# A helical minibinder at the surface of a HIT-like protein

The target, a HIT-like protein from Pseudomonadota: MAEYDNDNIFAKLLRGEIPAIRLYEDEHAVAIMDVMPQAPGHVLVIPRAPSRNLLDADPDVLAKTIPVVQKLARAVKAAFDADGVFVGQFNEAAAGQTVYHLHFHVVPRHEGIEMKRHSDGMEDMEVLKANAEKILTALKASP

The starting design, an 83-residue minibinder: SKEEILKGIKEAAAEFLKVRKEVKESGSIEKRKEAVLHLAEIYLARYNYFGLLEPSDPLYEEAKEAMKIQKDVYLELARPYNF

Structure prediction before any mutation:
Amino acid sequence: MAEYDNDNIFAKLLRGEIPAIRLYEDEHAVAIMDVMPQAPGHVLVIPRAPSRNLLDADPDVLAKTIPVVQKLARAVKAAFDADGVFVGQFNEAAAGQTVYHLHFHVVPRHEGIEMKRHSDGMEDMEVLKANAEKILTALKASP
Amino acid sequence: SKEEILKGIKEAAAEFLKVRKEVKESGSIEKRKEAVLHLAEIYLARYNYFGLLEPSDPLYEEAKEAMKIQKDVYLELARPYNF
Repeated sequence: MAEYDNDNIFAKLLRGEIPAIRLYEDEHAVAIMDVMPQAPGHVLVIPRAPSRNLLDADPDVLAKTIPVVQKLARAVKAAFDADGVFVGQFNEAAAGQTVYHLHFHVVPRHEGIEMKRHSDGMEDMEVLKANAEKILTALKASP
Repeated sequence: SKEEILKGIKEAAAEFLKVRKEVKESGSIEKRKEAVLHLAEIYLARYNYFGLLEPSDPLYEEAKEAMKIQKDVYLELARPYNF
């Protein structure tokens, strides 16, 4: 079993060593903007506990994290008038995991619009900040 | 500081260009995959630091150009894999 690497980018982010556009946080998890979004409003929910992925995560951590995922899913759906929300999580490189700290993707979806690939580009910073403000507004409207 | 933010972004841009050259010279699919993963983490970190600058900052345009180098290299190396 591979060990947790405390020097991964999300661990550094959680320690405050790297900034992020933070949308929500509590004692269990932090939600941030994904800087290479697959759709406008793509959010990451990151549990604070140092698990590599779902396979080694404490069930109690998962239980505390899923309500945060739900909160952000509702917020992005409202903020972008989305038809649905994709929630995804990857386990090991074979399944597409690239950062080995458990995190959930929350992506607003509109019918007839395909998700971008990560390789299709980084969002303009001003657009990213504007999208973050929409989500923050939606979070305030529905605590 | 803003000067430290710019310095870090420019150093990352130089690293991106170096890695692109190394990947092209090797021709290895495995080295290219490893490079894309490595660069993605650097890119994420530097992009978030860039977000601390305002368009009115004197250093903003120089930082933006160095971020563009990182974006262009990343897209070039990652595109064949459809990440």

The site on the target combined helices and loops. Its hydrophobic side chains included I9, I18, P19, V35, M36, M122 and M125, and its polar ones included T98, R117, S119, D120 and K129. The binder met this surface mainly through helix 2, with further contacts from helix 3 and its C-terminal loop.

Every structure and binding outcome described here was computed, and none was measured. Each design was made from the best one so far, called the incumbent, and compared with it. All mutations were in the binder.

## Helices 2 and 3 across the site

The N48Y variant, modelled in complex with the target, was seemingly a weaker binder than the starting design. N48, in helix 2, had rested against target P19, but with tyrosine there the complex could not be modelled with confidence. The ring may have been too large for the space, though no reliable structure was available to confirm this.

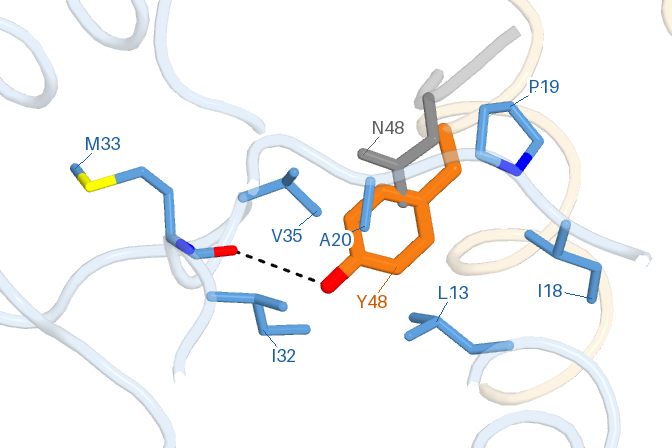
N48Y, with the old side chain in gray, the new one in orange, and target residues including I18, P19, A20 and V35 in blue. Here and below, any dashes link polar atoms that lie close in one sampled model; only those that persist from model to model count as bonds in the text.

For the M67W variant, predicted affinity fell relative to the incumbent. M67, in helix 3, had only grazed target M122, and the tryptophan version had no dependable placement on the target. A light contact need not mean spare room, and a rigid indole may not have fitted where flexible methionine did.

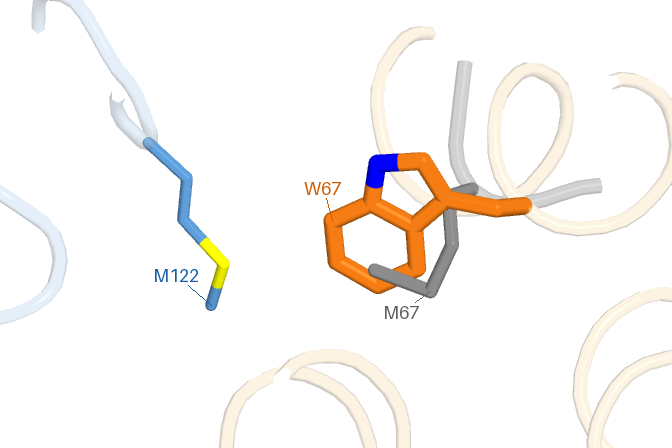
M67W beside target M122.

With L37Q, predicted binding moved downward. This helix 2 leucine had packed against target T98, and replacing it left the binding geometry uncertain. Threonine offers a methyl group as well as a hydroxyl, so the contact was plausibly hydrophobic and poorly served by a polar amide.

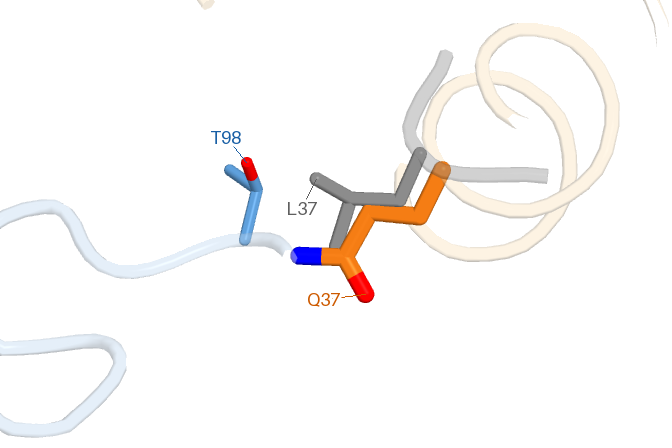
L37Q beside target T98.

Predicted binding after A78S was, tentatively, unchanged. Alanine and serine both just brushed target S119 from helix 3, and the added hydroxyl found no hydrogen bond across the interface. Binder L75 lost its contact with target S119 at no evident cost. The starting design remained the incumbent.

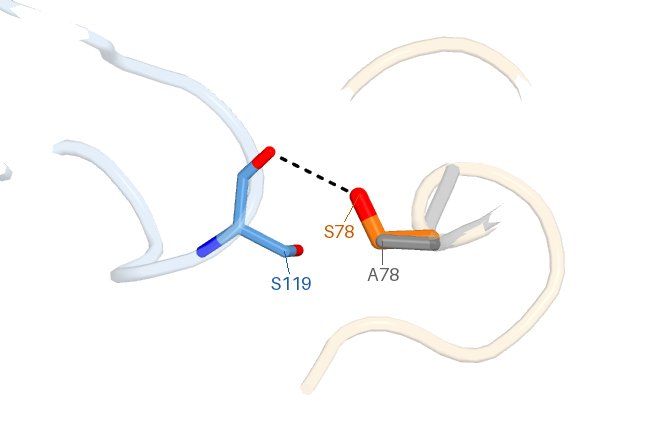
A78S near target S119.

## Helix 2 at target I9 and the E17–P19 loop

Modelled with the target, the L44I variant appeared to be a stronger binder. Leucine at this helix 2 position had packed on target I9 alone, whereas isoleucine reached target V35 and M36 as well. The two side chains are the same size, but isoleucine branches closer to the backbone, and that shape probably matched the hydrophobic patch better. L44I was carried forward.

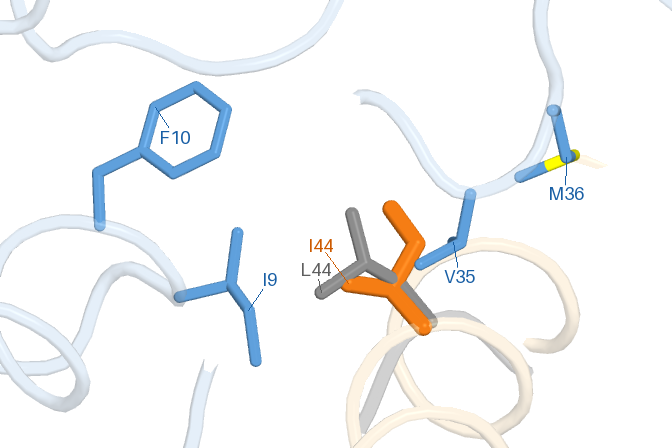
L44I among target I9, F10, V35 and M36.

For A45Y, computed affinity dropped below that of the new incumbent. Alanine in helix 2 had sat against target I18, and the much larger tyrosine engaged the same residue without adding a partner. The contacts did not explain the loss, although crowding was one possibility.

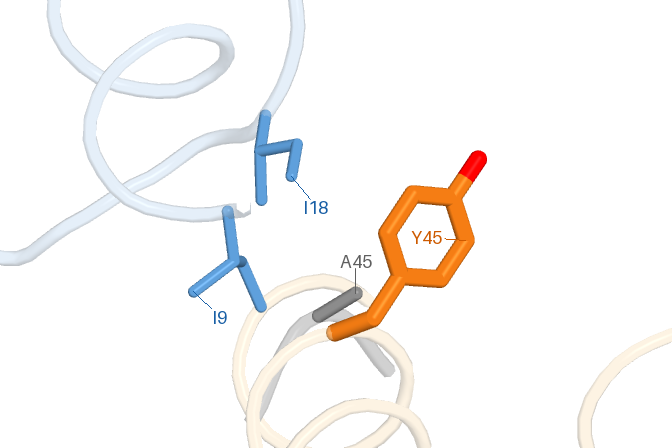
A45Y with target I9 and I18.

Y49D sent predicted binding sharply downward. Y49, in helix 2, had laid its ring against target I18 and P19 and hydrogen-bonded to the backbone of target E17. Aspartate gave no trustworthy model of the complex. It probably suffered both from losing the ring and from bringing a negative charge close to nonpolar side chains and a glutamate.

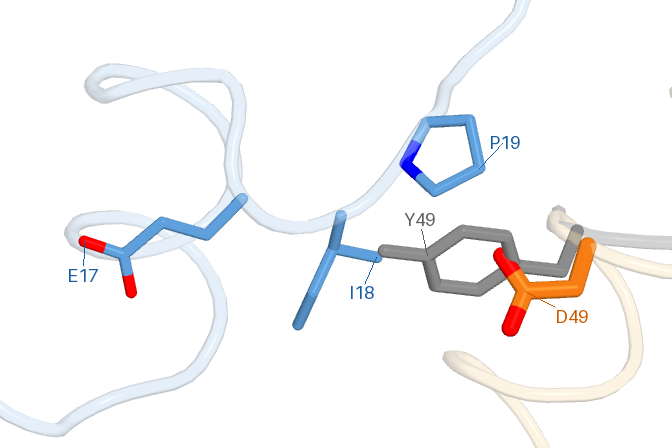
Y49D at target E17, I18 and P19.

Binding after Y49H was tentatively predicted to be reduced. Histidine kept the contact with target P19 but lost both the packing on target I18 and the hydrogen bond to target E17. Its smaller, more polar ring seemed to do only part of tyrosine's job, consistent with a milder setback than aspartate's.

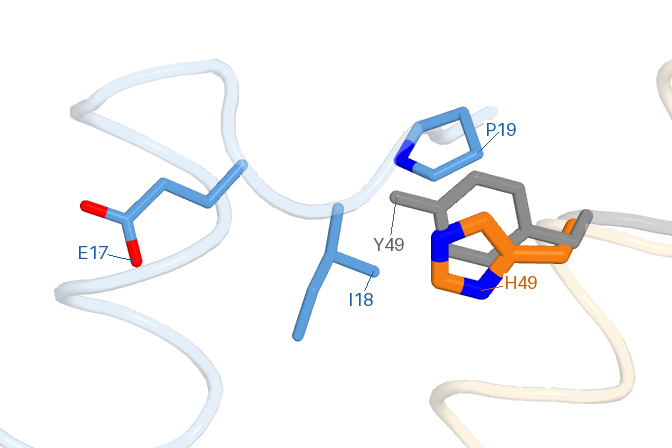
Y49H at target E17, I18 and P19.

The Y49F variant was seemingly a stronger binder in the modelled complex. Phenylalanine gave up the hydrogen bond to target E17 but still covered target I18 and P19, and binder Y47 gained packing against target E123. Together, the variants at position 49 suggested that a nonpolar ring was what mattered. A hydroxyl must shed water to bond at an interface, and the bond does not always repay that cost. Y49F joined L44I in the incumbent.

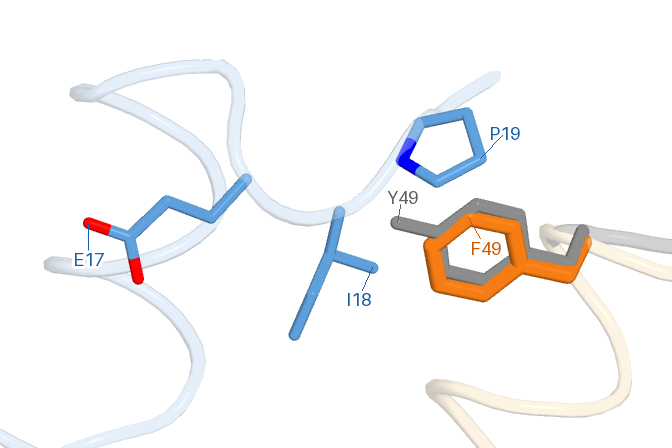
Y49F at target E17, I18 and P19.

## Along helix 2, from target I9 to K129

For G51M, expected affinity fell relative to the incumbent. G51, in helix 2, had made a backbone hydrogen bond to target K129. Methionine kept it and added packing on target I21, M125 and L128, while binder L75 regained target S119. However, binder Y47 lost its packing on target E123, and binder F83 lost a backbone-to-backbone hydrogen bond with target S119. Accommodating the side chain may have shifted the binder enough to outweigh the local gains.

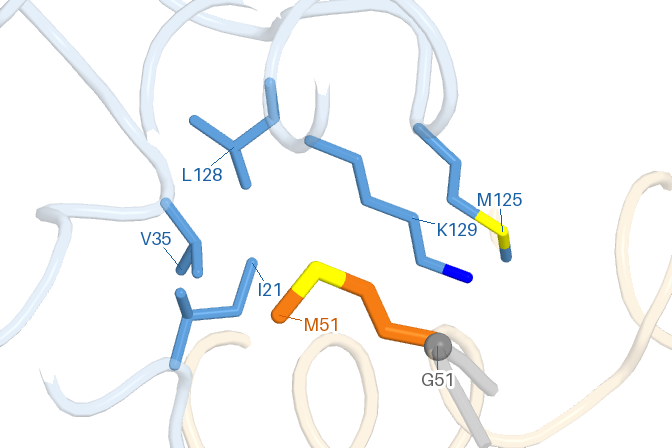
G51M among target I21, V35, M125, L128 and K129.

E41S moved predicted binding in neither direction. The helix 2 glutamate had packed on target I9, which the shorter serine hardly reached, and binder Y47 again lost its packing on target E123. Neither contact seemed essential, which also argued against using the E123 contact alone to explain Y49F or G51M. The incumbent kept E41.

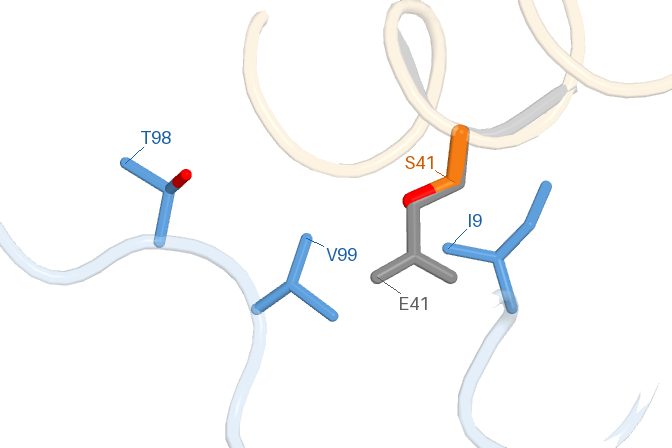
E41S with target I9, T98 and V99.

Predicted binding after G51R was greatly reduced. Arginine packed on target I21 and M125, but glycine's backbone hydrogen bond to target K129 disappeared. So did the hydrogen bond from binder N82 to target R117, the backbone pairing of binder F83 with target S119, and the packing of binder Y47 on target E123. As with methionine, bulk probably disturbed how the binder sat, and a positive charge near target K129 may have added to the penalty.

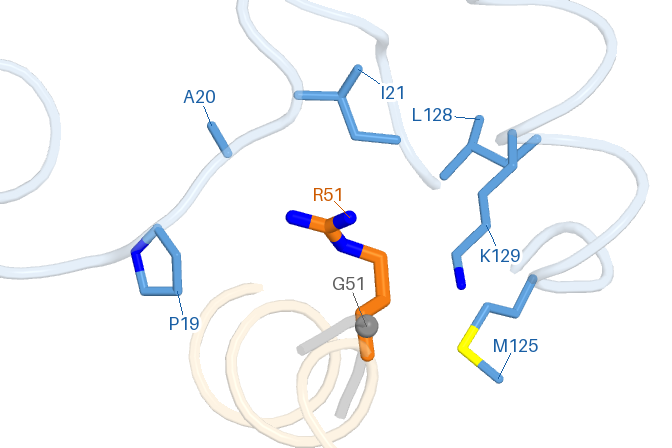
G51R among target residues including I21, M125, L128 and K129.

## Around target M122 and M125

The Y43I variant, modelled on the target, appeared to bind more strongly. Tyrosine in helix 2 had touched target M36 and M122, whereas isoleucine retained only M122, so the contacts alone did not account for the gain. A compact aliphatic side chain may have let the helix settle more comfortably. Y43I was carried forward with L44I and Y49F.

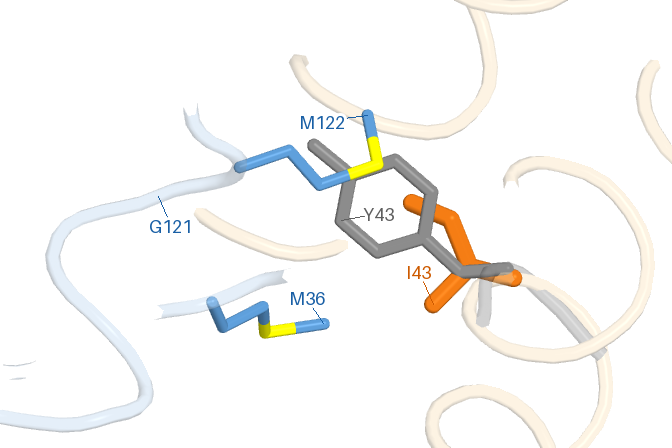
Y43I with target M36, G121 and M122.

For Y47E, modelled affinity declined against this incumbent. Y47, in helix 2, had packed on target V35, M122 and M125 and hydrogen-bonded to the backbone of target E123 and M125. Glutamate kept the packing partners but lost the hydrogen bonds. Binder M67 also came away from target M122, and a new backbone hydrogen bond between binder L53 and target K129 did not compensate. Tyrosine probably suited this spot by combining a broad nonpolar face with a hydroxyl that could reach the target's backbone.

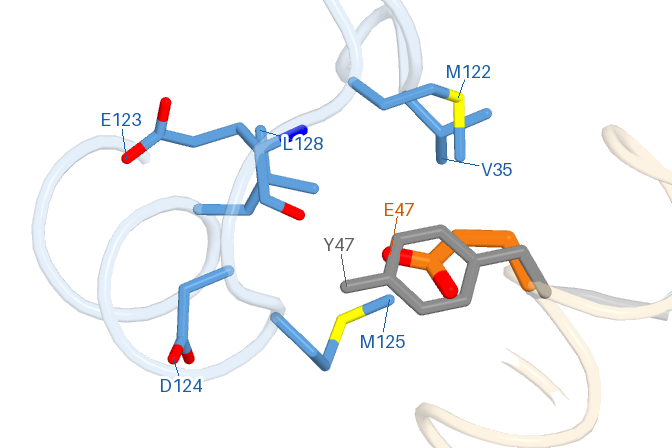
Y47E among target residues including V35, M122, E123 and M125.

## Helix 3 and the tail beside target R117–M122

With L75H, predicted binding showed no clear shift. Leucine in helix 3 had leaned on target D120, while histidine instead hydrogen-bonded to the backbone of target S119. This polar stretch seemed to accept either kind of interaction about equally, and the incumbent kept leucine.

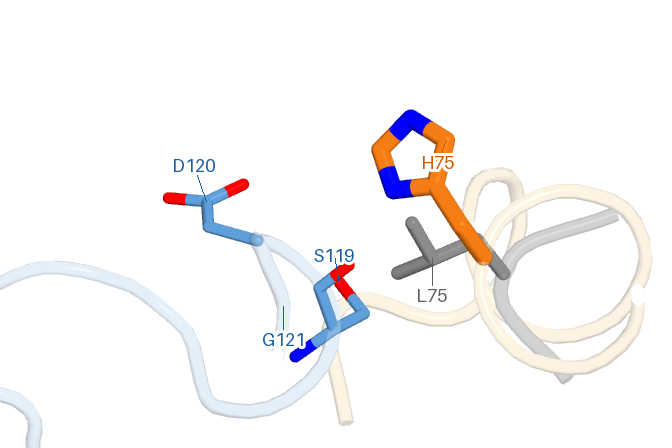
L75H beside target S119, D120 and G121.

Computed binding after F83L was, tentatively, unchanged. F83, at the end of the C-terminal loop, had hydrogen-bonded to target S119 through its backbone. Leucine's backbone paired with those of target H118 and S119, and binder L75 gained a contact with target G121. Because the main chain made the bonds, the side chain probably mattered little. The mutation was not retained.

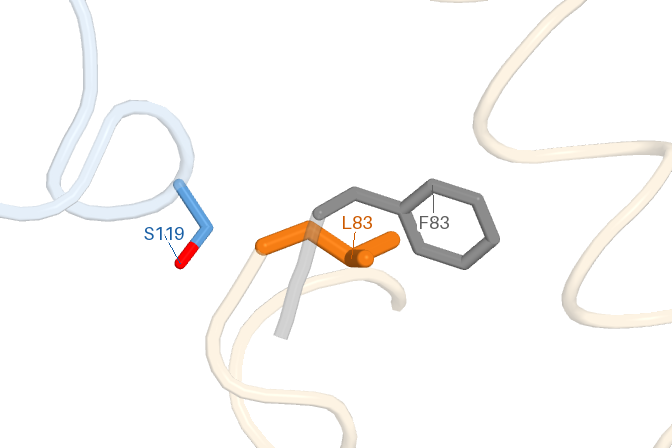
F83L beside target S119.

The K71V variant was seemingly no different as a binder when modelled with the target. Lysine had reached from helix 3 to pack on target M122, presumably with its hydrocarbon stem, but valine scarcely touched it. Binder M67 also lost its packing on target M122, and binder L75 its packing on target D120. These contacts appeared to contribute little on balance, and the incumbent stood.

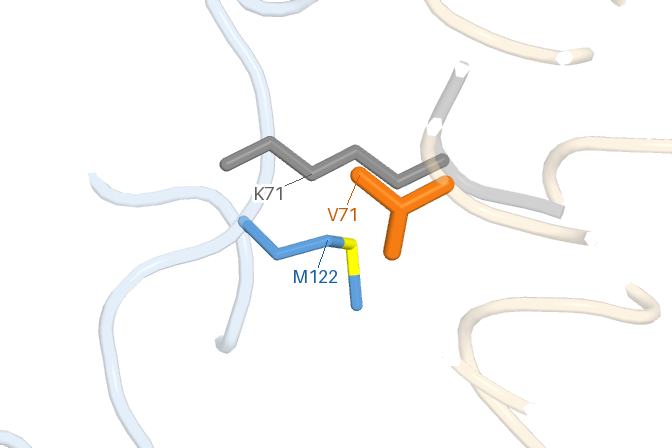
K71V beside target M122.

## The interface as a whole

The best design was Y43I/L44I/Y49F. It had a confidently modelled interface and was predicted to bind far better than the starting design.

Its sequence: SKEEILKGIKEAAAEFLKVRKEVKESGSIEKRKEAVLHLAEIIIARYNFFGLLEPSDPLYEEAKEAMKIQKDVYLELARPYNF

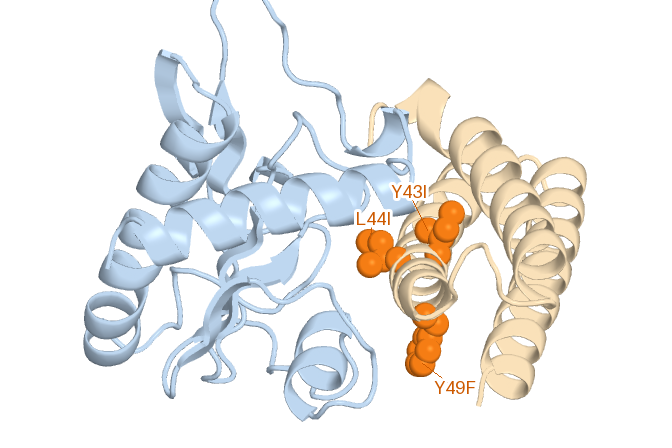
The whole final complex, with the target in pale blue, the binder in pale orange and the Y43I/L44I/Y49F side chains as orange spheres.

The predictions favored an interface carried by helix 2, with nonpolar side chains shaped to their patches. Binder I43 lay against target M122, binder I44 against target I9, V35 and M36, binder F49 against target I18 and P19, and binder L37 against target T98. At binder position 47 they favored tyrosine, which both packed and hydrogen-bonded to the target's backbone. The same residue was bettered at positions 43 and 49, so its value depended on its surroundings.

They also favored keeping binder A45, N48 and especially G51 small, and methionine over tryptophan at 67. Binder positions 41, 71, 75, 78 and 83 each tolerated the one alternative tried. The changes to avoid, by these predictions, were bulky aromatics at 45, 48 and 67, long side chains at 51, and polar or charged replacements for the hydrophobic surfaces at 37, 47 and 49.